# Substitutions in a nanobody against a HypC/HybG/HupF family chaperone

The target was a HypC/HybG/HupF family hydrogenase formation chaperone from an Acidimicrobiaceae bacterium.

Target sequence: MCVSVLAKVLEVDGPVAWVDIAGQRRGYNALLFPEVTLGDRVLVHAGMVIQILDDNEAEEVEAAIKELQDIDKTWGQIDPVLESE

Starting nanobody, numbered sequentially: QVQLQESGGGLVQAGGSLRLSCAASEHLPSNYVDGWFRQAPGKEREFVAAIFLIDGITYYADSVKGRFTISRDNAKRTQYLQMSSLKPEDTAVYYCAAIPTELDDDDRKPYAYWGQGTQVTVSS

Structure prediction before any mutation:
């Protein structure tokens, strides 16, 4: 089972990308993608940035998250799981 | 101090295959990621593939997805990059790396270990 998190880059500080995840600021290791920059949308796994998404990819991921959240709200259960497998 | 040693590079015709190996001098903690990067002349170093030691999950750059496979033999402290369907644009120096997933505030140690690089040349 694989869980990836969609995030938006707010700031880059050396090897750390500071991101917004659902309104919360978190710092993640960006050494796999040193080219990451402010405003990029990224996927995170196990504390690391593992992909920089283009606009289409990011919109697709955001739509999938919203679909899962709607299912979860309807059924009143379990946190949404991002597709990353 | 961990040292990484690549091997397996060389000259290969387009459409061919090559397997790179990267051996570590010591075991790495499970919170490390093994990876491959490449750098063509006049270009920035770019990510190729990674395998997370903690769960074995792999990630690939879009340009190599479906053609390259990263794997690891923990007993031998060795990671491998199997390259298939090679194209001339895959020509580069390939570097293996071992990268901690967590960064601490201590700047006294390198964040990552890097190999010296091995040349891969794909002729048309």
């Amino acid at each position: 089972m694989c869980v990836s998190v969609l995030a938006k880059v707010l700031e880059v500080d050396g090897p750390v990308a500071w991101v917004d995840i659902a309104g919360q600021r978190r710092g993640y290791n960006a050494l796999l993608f040193p080219e990451v920059t402010l405003g990029d949308r990224v996927l995170v796994h196990a504390g690391m940035v593992i992909q920089i998404l283009d606009d289409n990819e990011a919109e697709e991921v955001e739509a999938a998250i919203k679909e899962l959240q709607d299912i979860d709200k309807t059924w009143g259960q379990i946190d949404p799981v991002l597709e990353s497998e | 101090q961990v040292q990484l040693q690549e091997s397996g590079g060389g000259l290969v015709q387009a459409g061919g295959s090559l397997r790179l190996s990267c051996a570590a001098s010591e075991h790495l903690p499970s919170n490390y990621v093994d990876g491959w990067f490449r750098q063509a002349p006049g270009k920035e170093r770019e990510f190729v593939a990674a395998i997370f030691l903690i769960d074995g999950i792999t990630y690939y750059a879009d340009s190599v997805k479906g053609r390259f496979t990263i794997s690891r033999d923990n007993a031998k402290r060795t990671q491998y990059l199997q390259m298939s369907s090679l194209k001339p644009e895959d020509t580069a120096v390939y570097y293996c790396a071992a990268i901690p997933t967590e960064l601490d505030d201590d700047d006294r140690k390198p964040y990552a270990y890097w190999g010296q690089g091995t040349q891969v040349t794909v002729s048309s």

The structures and binding effects below, however plausible, were computed rather than measured.

## Variant 1: V33L, Y59R, T101I, Y111R

Predicted binding after V33L, Y59R, T101I and Y111R was worse than that of the starting design, which remained the baseline. Originally, the binder's V33 (CDR1) and T101 (CDR3) rested against target M48, while Y59 (CDR2) engaged target H45 and I50. The variant could not be placed reliably, so contacts could not explain the loss.

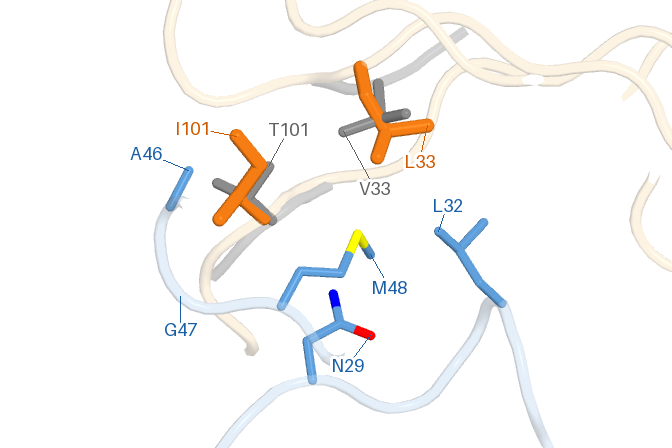
T101I and V33L near target N29, L32, A46, G47 and M48, with old side chains gray, new ones orange and target residues blue. Each close-up shows one of several predicted models, with close polar atoms joined by dashes; only those that persist from model to model count as bonds in the text.

## Variant 2: K109Y

With K109Y, predicted affinity improved over the baseline. This CDR3 lysine had no stable partner, whereas tyrosine lay against target P15, V16, Y28 and N29 and hydrogen-bonded to the backbone of the last two. A ring with a polar tip probably suited this mix of nonpolar side chains and accessible backbone. K109Y was carried forward.

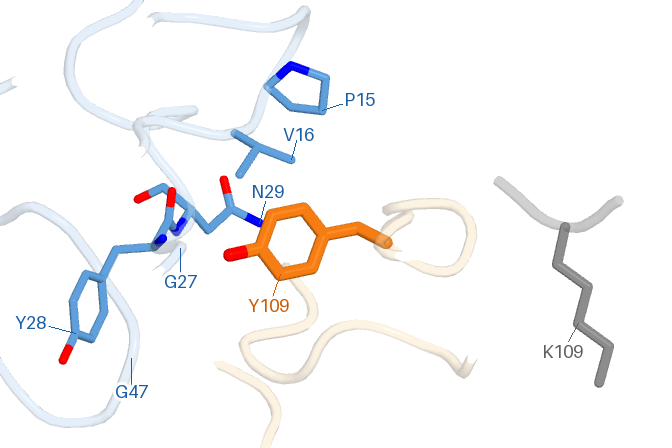
K109Y near target P15, V16, Y28 and N29, with the old binder overlaid on the new pose.

## Variant 3: Y32F, V33A, P100N, Y111I

Computationally, the binder carrying Y32F, V33A, P100N and Y111I bound more favorably than the baseline, and replaced it. In CDR3, I111 gained contact with target P15 and N29, and N100 preserved a backbone hydrogen bond to N29. In CDR1, F32 stayed off the interface and the smaller A33 only grazed target M48. The new packing may have helped, but no substitution was tested alone.

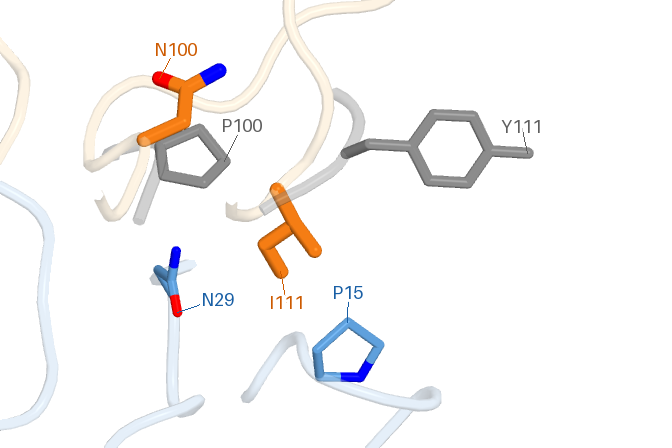
P100N and Y111I beside target P15 and N29.

## Variant 4: I57S

Upon I57S, the complex was predicted to form about as readily as the baseline's. This CDR2 position exchanged packing against target M1 for a hydrogen bond to target H45, apparently an even trade. The baseline kept isoleucine.

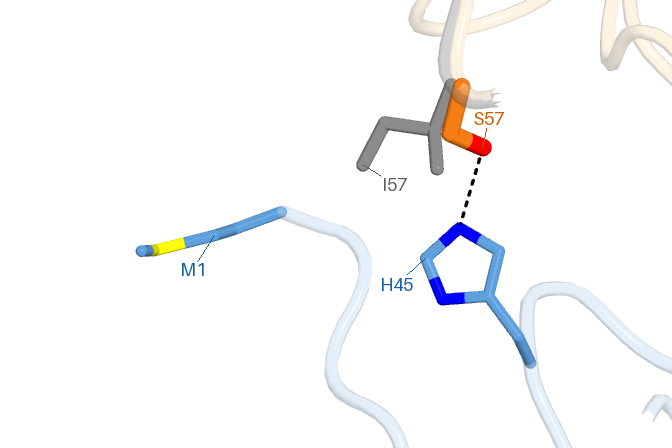
I57S beside target M1 and H45.

## Variant 5: D55E, Y59W, I111L

Modelled binding after D55E, Y59W and I111L was far worse than the baseline's. In CDR2, D55 had hydrogen-bonded to target H45 and Y59 had covered H45 and I50, while CDR3's I111 met target P15 and N29. Larger side chains may have crowded H45, but no dependable pose emerged to confirm this.

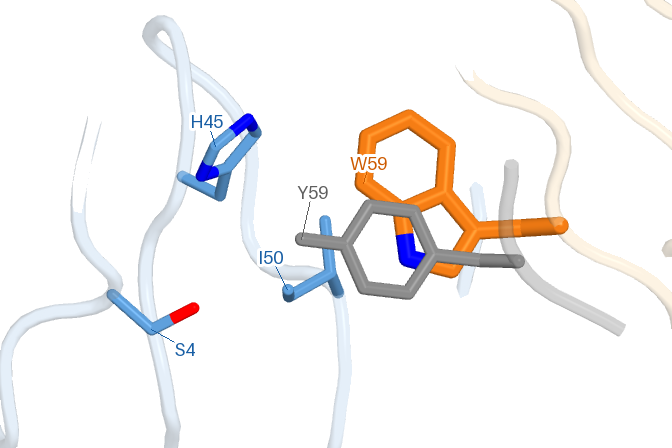
Y59W near target S4, H45 and I50.

## Variant 6: S30D, I57S, D106E, D107T

With S30D, I57S, D106E and D107T, computed affinity improved, giving a new baseline. The binder's S57 again hydrogen-bonded to target H45, while D30 (CDR1), E106 and T107 (CDR3) made no lasting contact. Elsewhere, binder I54 reached target C2 and Y109 gained a hydrogen bond to target D13, although I111 lost its packing. Since I57S alone had been neutral, the other substitutions probably contributed, perhaps by shifting the loops.

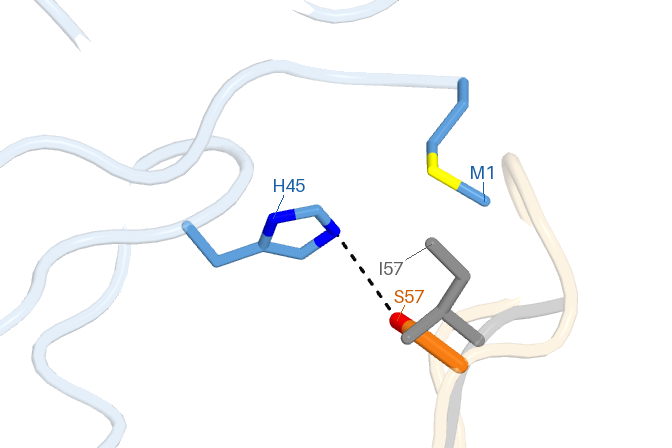
I57S with target M1 and H45.

## Variant 7: L103Y

In the model, the binder carrying L103Y bound less favorably than the baseline. This CDR3 leucine had fitted against target V16, G27 and N29, while tyrosine touched P15 and V16. Binder Y109 also lost its hold on target D13 and V16, suggesting that the new ring disturbed it. Leucine stayed.

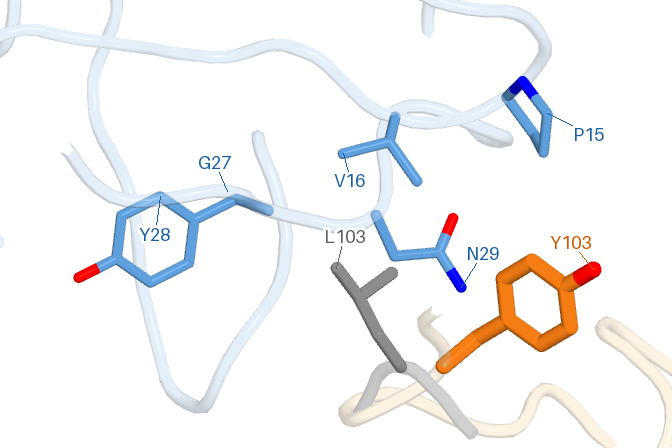
L103Y near target P15, V16, G27, Y28 and N29.

## Variant 8: I54L, Y59W, T101P, Y109E

Upon I54L, Y59W, T101P and Y109E, the complex was expected to form far less readily than the baseline's. In CDR2, L54 hardly reached target C2, though W59 still covered target H45 and I50. In CDR3, P101 hydrogen-bonded through its backbone to target N29 but lacked threonine's bond to the target's A46 backbone. Binder E109 lost target D13 and V16, possibly repelled by the aspartate.

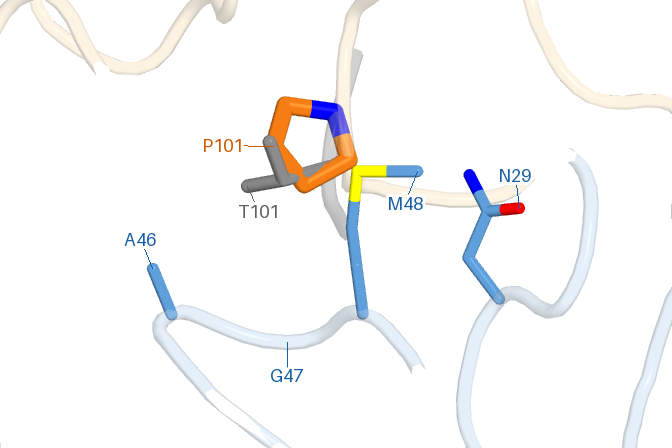
T101P near target N29, A46, G47 and M48.

## Variant 9: Y59H, I99K, P110R, A112T

Predicted binding after Y59H, I99K, P110R and A112T was far worse than that of the baseline. In CDR3, I99 had leaned on target M48, and P110 on target P15, N29 and L31. Positive charges plausibly suited these largely nonpolar spots poorly, but without a trustworthy pose the cause remained open.

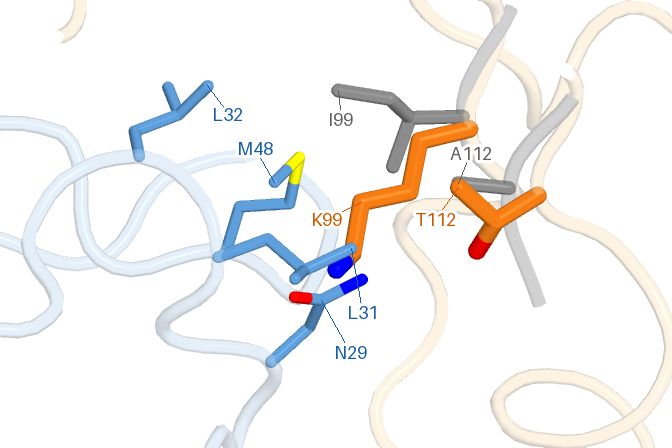
I99K and A112T near target N29, L31, L32 and M48, with the variant overlaid on the earlier pose.

## Variant 10: F52H, Y59F, L103Y, Y109L

With F52H, Y59F, L103Y and Y109L, predicted affinity fell far below the baseline's. CDR2's F52 had spanned target H45, A46, M48 and I50, but the more polar histidine kept only A46, adding a hydrogen bond to its backbone. Binder F59 stayed engaged. In CDR3, Y103 retained only target V16 and L109 had no stable partner, so both loops may have contributed to the drop.

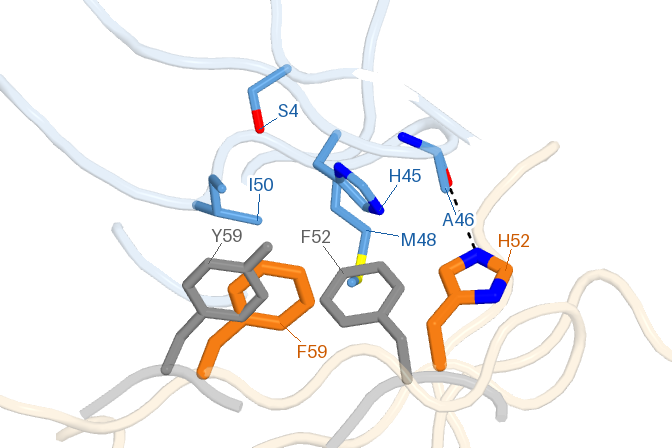
F52H and Y59F near target S4, H45, A46, M48 and I50.

## Variant 11: L28I, S57I, N100P, Y109K

Computationally, the binder carrying L28I, S57I, N100P and Y109K bound far less favorably than the baseline. Position 28 (CDR1) remained off the interface and position 100 kept its backbone bond to target N29. The likelier costs were binder I57 losing the hydrogen bond to target H45 and K109 giving up target D13 and V16. Despite its opposite charge, lysine did not pair with D13.

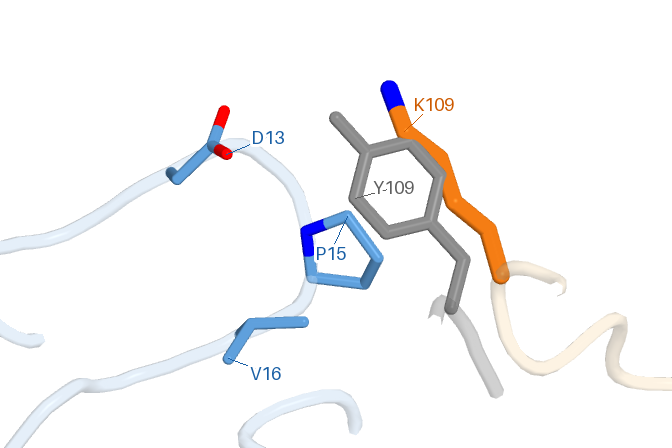
Y109K beside target D13, P15 and V16.

## Variant 12: T101Y, L103I, R108T

Upon T101Y, L103I and R108T, all in CDR3, the modelled complex formed far less readily than the baseline's. Binder Y101 lay over target A46, G47 and M48 without threonine's hydrogen bond. I103 still reached target V16 and N29, T108 made no lasting contact, and Y109 let go of target D13 and V16. Bulk at 101 or altered branching at 103 may have displaced the loop.

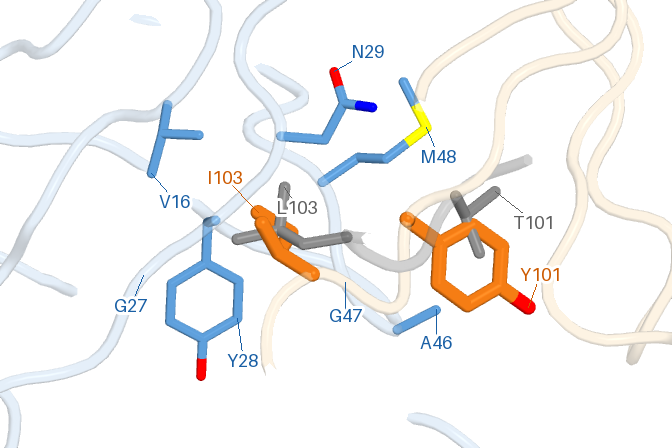
L103I and T101Y near target V16, Y28, N29, A46 and M48.

## Variant 13: P110Y

Computed binding after P110Y was worse than the baseline's. This CDR3 proline had nestled against target P15, N29 and L31, whereas tyrosine found no consistent contact. Its neighbor Y109 also lost target D13 and V16, suggesting that proline's rigid ring helped position the loop.

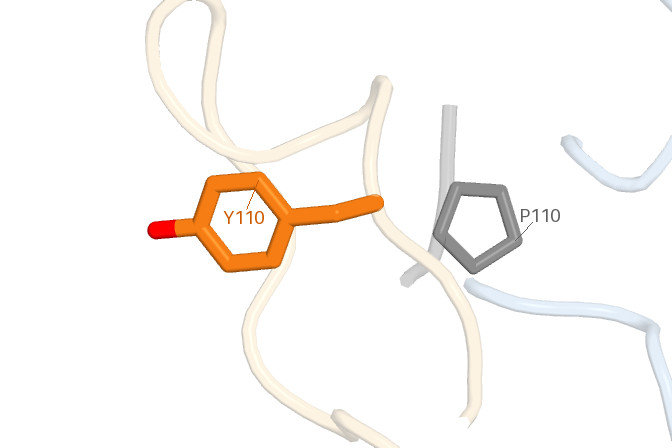
P110Y, with the old binder overlaid on the new pose and no target residue near enough to draw.

## Variant 14: P110L

With P110L, predicted affinity diminished versus the baseline. Leucine likewise failed to replace proline's contacts, and binder Y109 stopped packing against target D13. Hydrophobicity alone seemed insufficient here, and proline stayed.

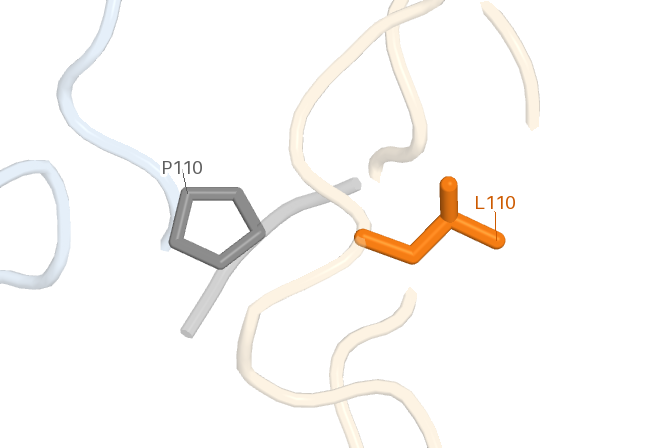
P110L, with the old binder overlaid on the new pose and no target residue within drawing range.

## Variant 15: Y59F, D105E, R108G

In the model, the binder carrying Y59F, D105E and R108G bound more favorably than the baseline, and replaced it. CDR2's F59 covered target H45 and I50 as tyrosine had, so the hydroxyl appeared dispensable. In CDR3, E105 stayed off the interface and G108, like arginine before it, only brushed target V16. These unchanged contacts did not explain the gain.

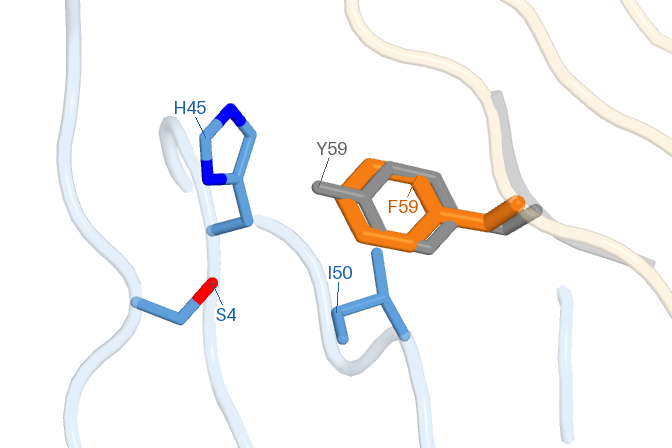
Y59F beside target S4, H45 and I50.

## Variant 16: D55E, S57G, L103F

Upon D55E, S57G and L103F, the complex was predicted to form far less readily than the baseline's. In CDR2, E55 kept its hydrogen bond to target H45 but lost target M1, and G57 had no hydroxyl to offer H45. In CDR3, F103 retained leucine's partners, though T101 lost its bond to target A46. The missing hydrogen bonds probably contributed.

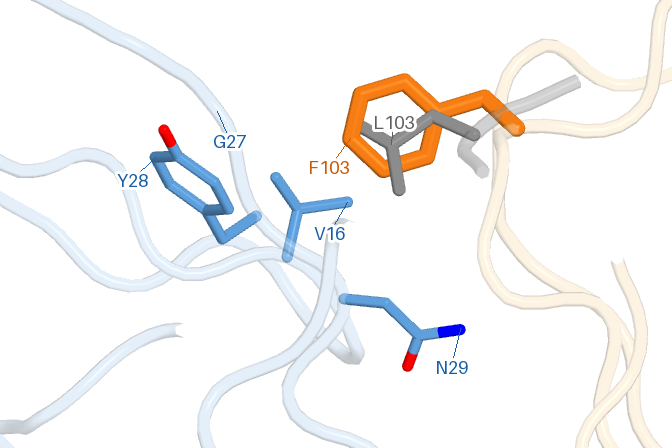
L103F near target V16, G27, Y28 and N29.

## Variant 17: F52G, S57W, T101N, Y109F

Predicted binding after F52G, S57W, T101N and Y109F was far worse than the baseline's. The substitutions removed the binder's F52 ring and the hydroxyls of the residues that had bonded to target H45, A46 and D13. No reliable pose was found, and the individual effects could not be separated.

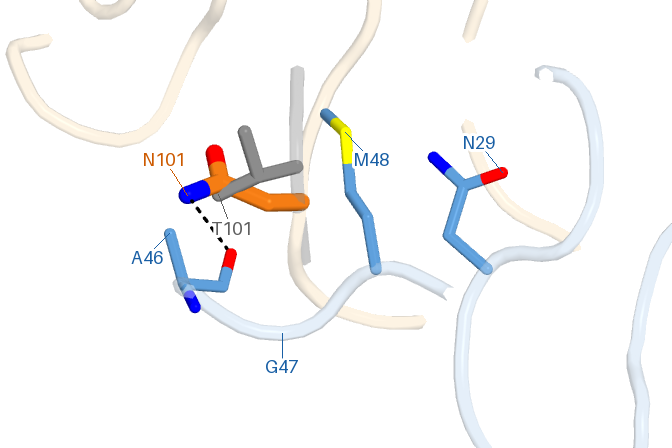
T101N near target N29, A46, G47 and M48.

## What this target wants from a binder

The best design was variant 15, predicted to bind far better than the start. It combined the substitutions of variants 2, 3, 6 and 15.

Final sequence: QVQLQESGGGLVQAGGSLRLSCAASEHLPDNFADGWFRQAPGKEREFVAAIFLIDGSTFYADSVKGRFTISRDNAKRTQYLQMSSLKPEDTAVYYCAAINTELDEETGYPIAYWGQGTQVTVSS

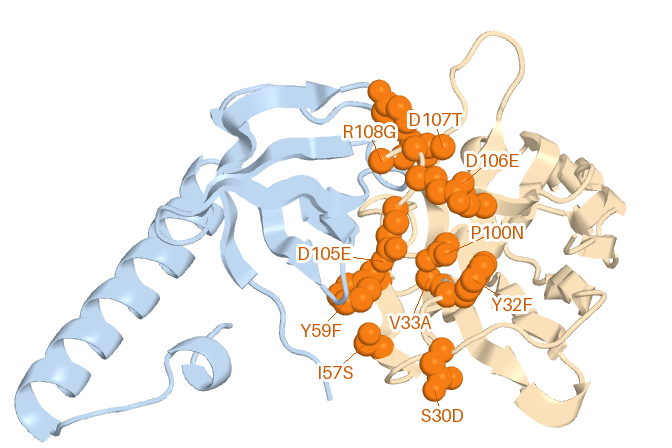
The whole final complex, with the target pale blue, the binder pale orange and side chains that differ from the start as orange spheres.

In CDR2, the predictions favored aromatic F52 and F59 against target H45 and I50, with short polar D55 and S57 bonding to H45. Framework F37 and F47, never varied, covered target L32.

In CDR3, they favored nonpolar I99 against target M48, a backbone bond from position 100 to target N29, and small, polar T101 bonding to the target's A46 backbone. Single substitutions gave the clearest support to L103, Y109 and P110: a leucine, a hydrogen-bonding ring and a rigid proline, together covering the target's D13, P15, V16 and N29 patch.

The predictions disfavored tyrosine at 103 and tyrosine or leucine at 110. Charged residues at 99 or 109, tryptophan at 59, glutamate at 55 and loss of F52 also looked worth avoiding, though that evidence came mostly from combined substitutions.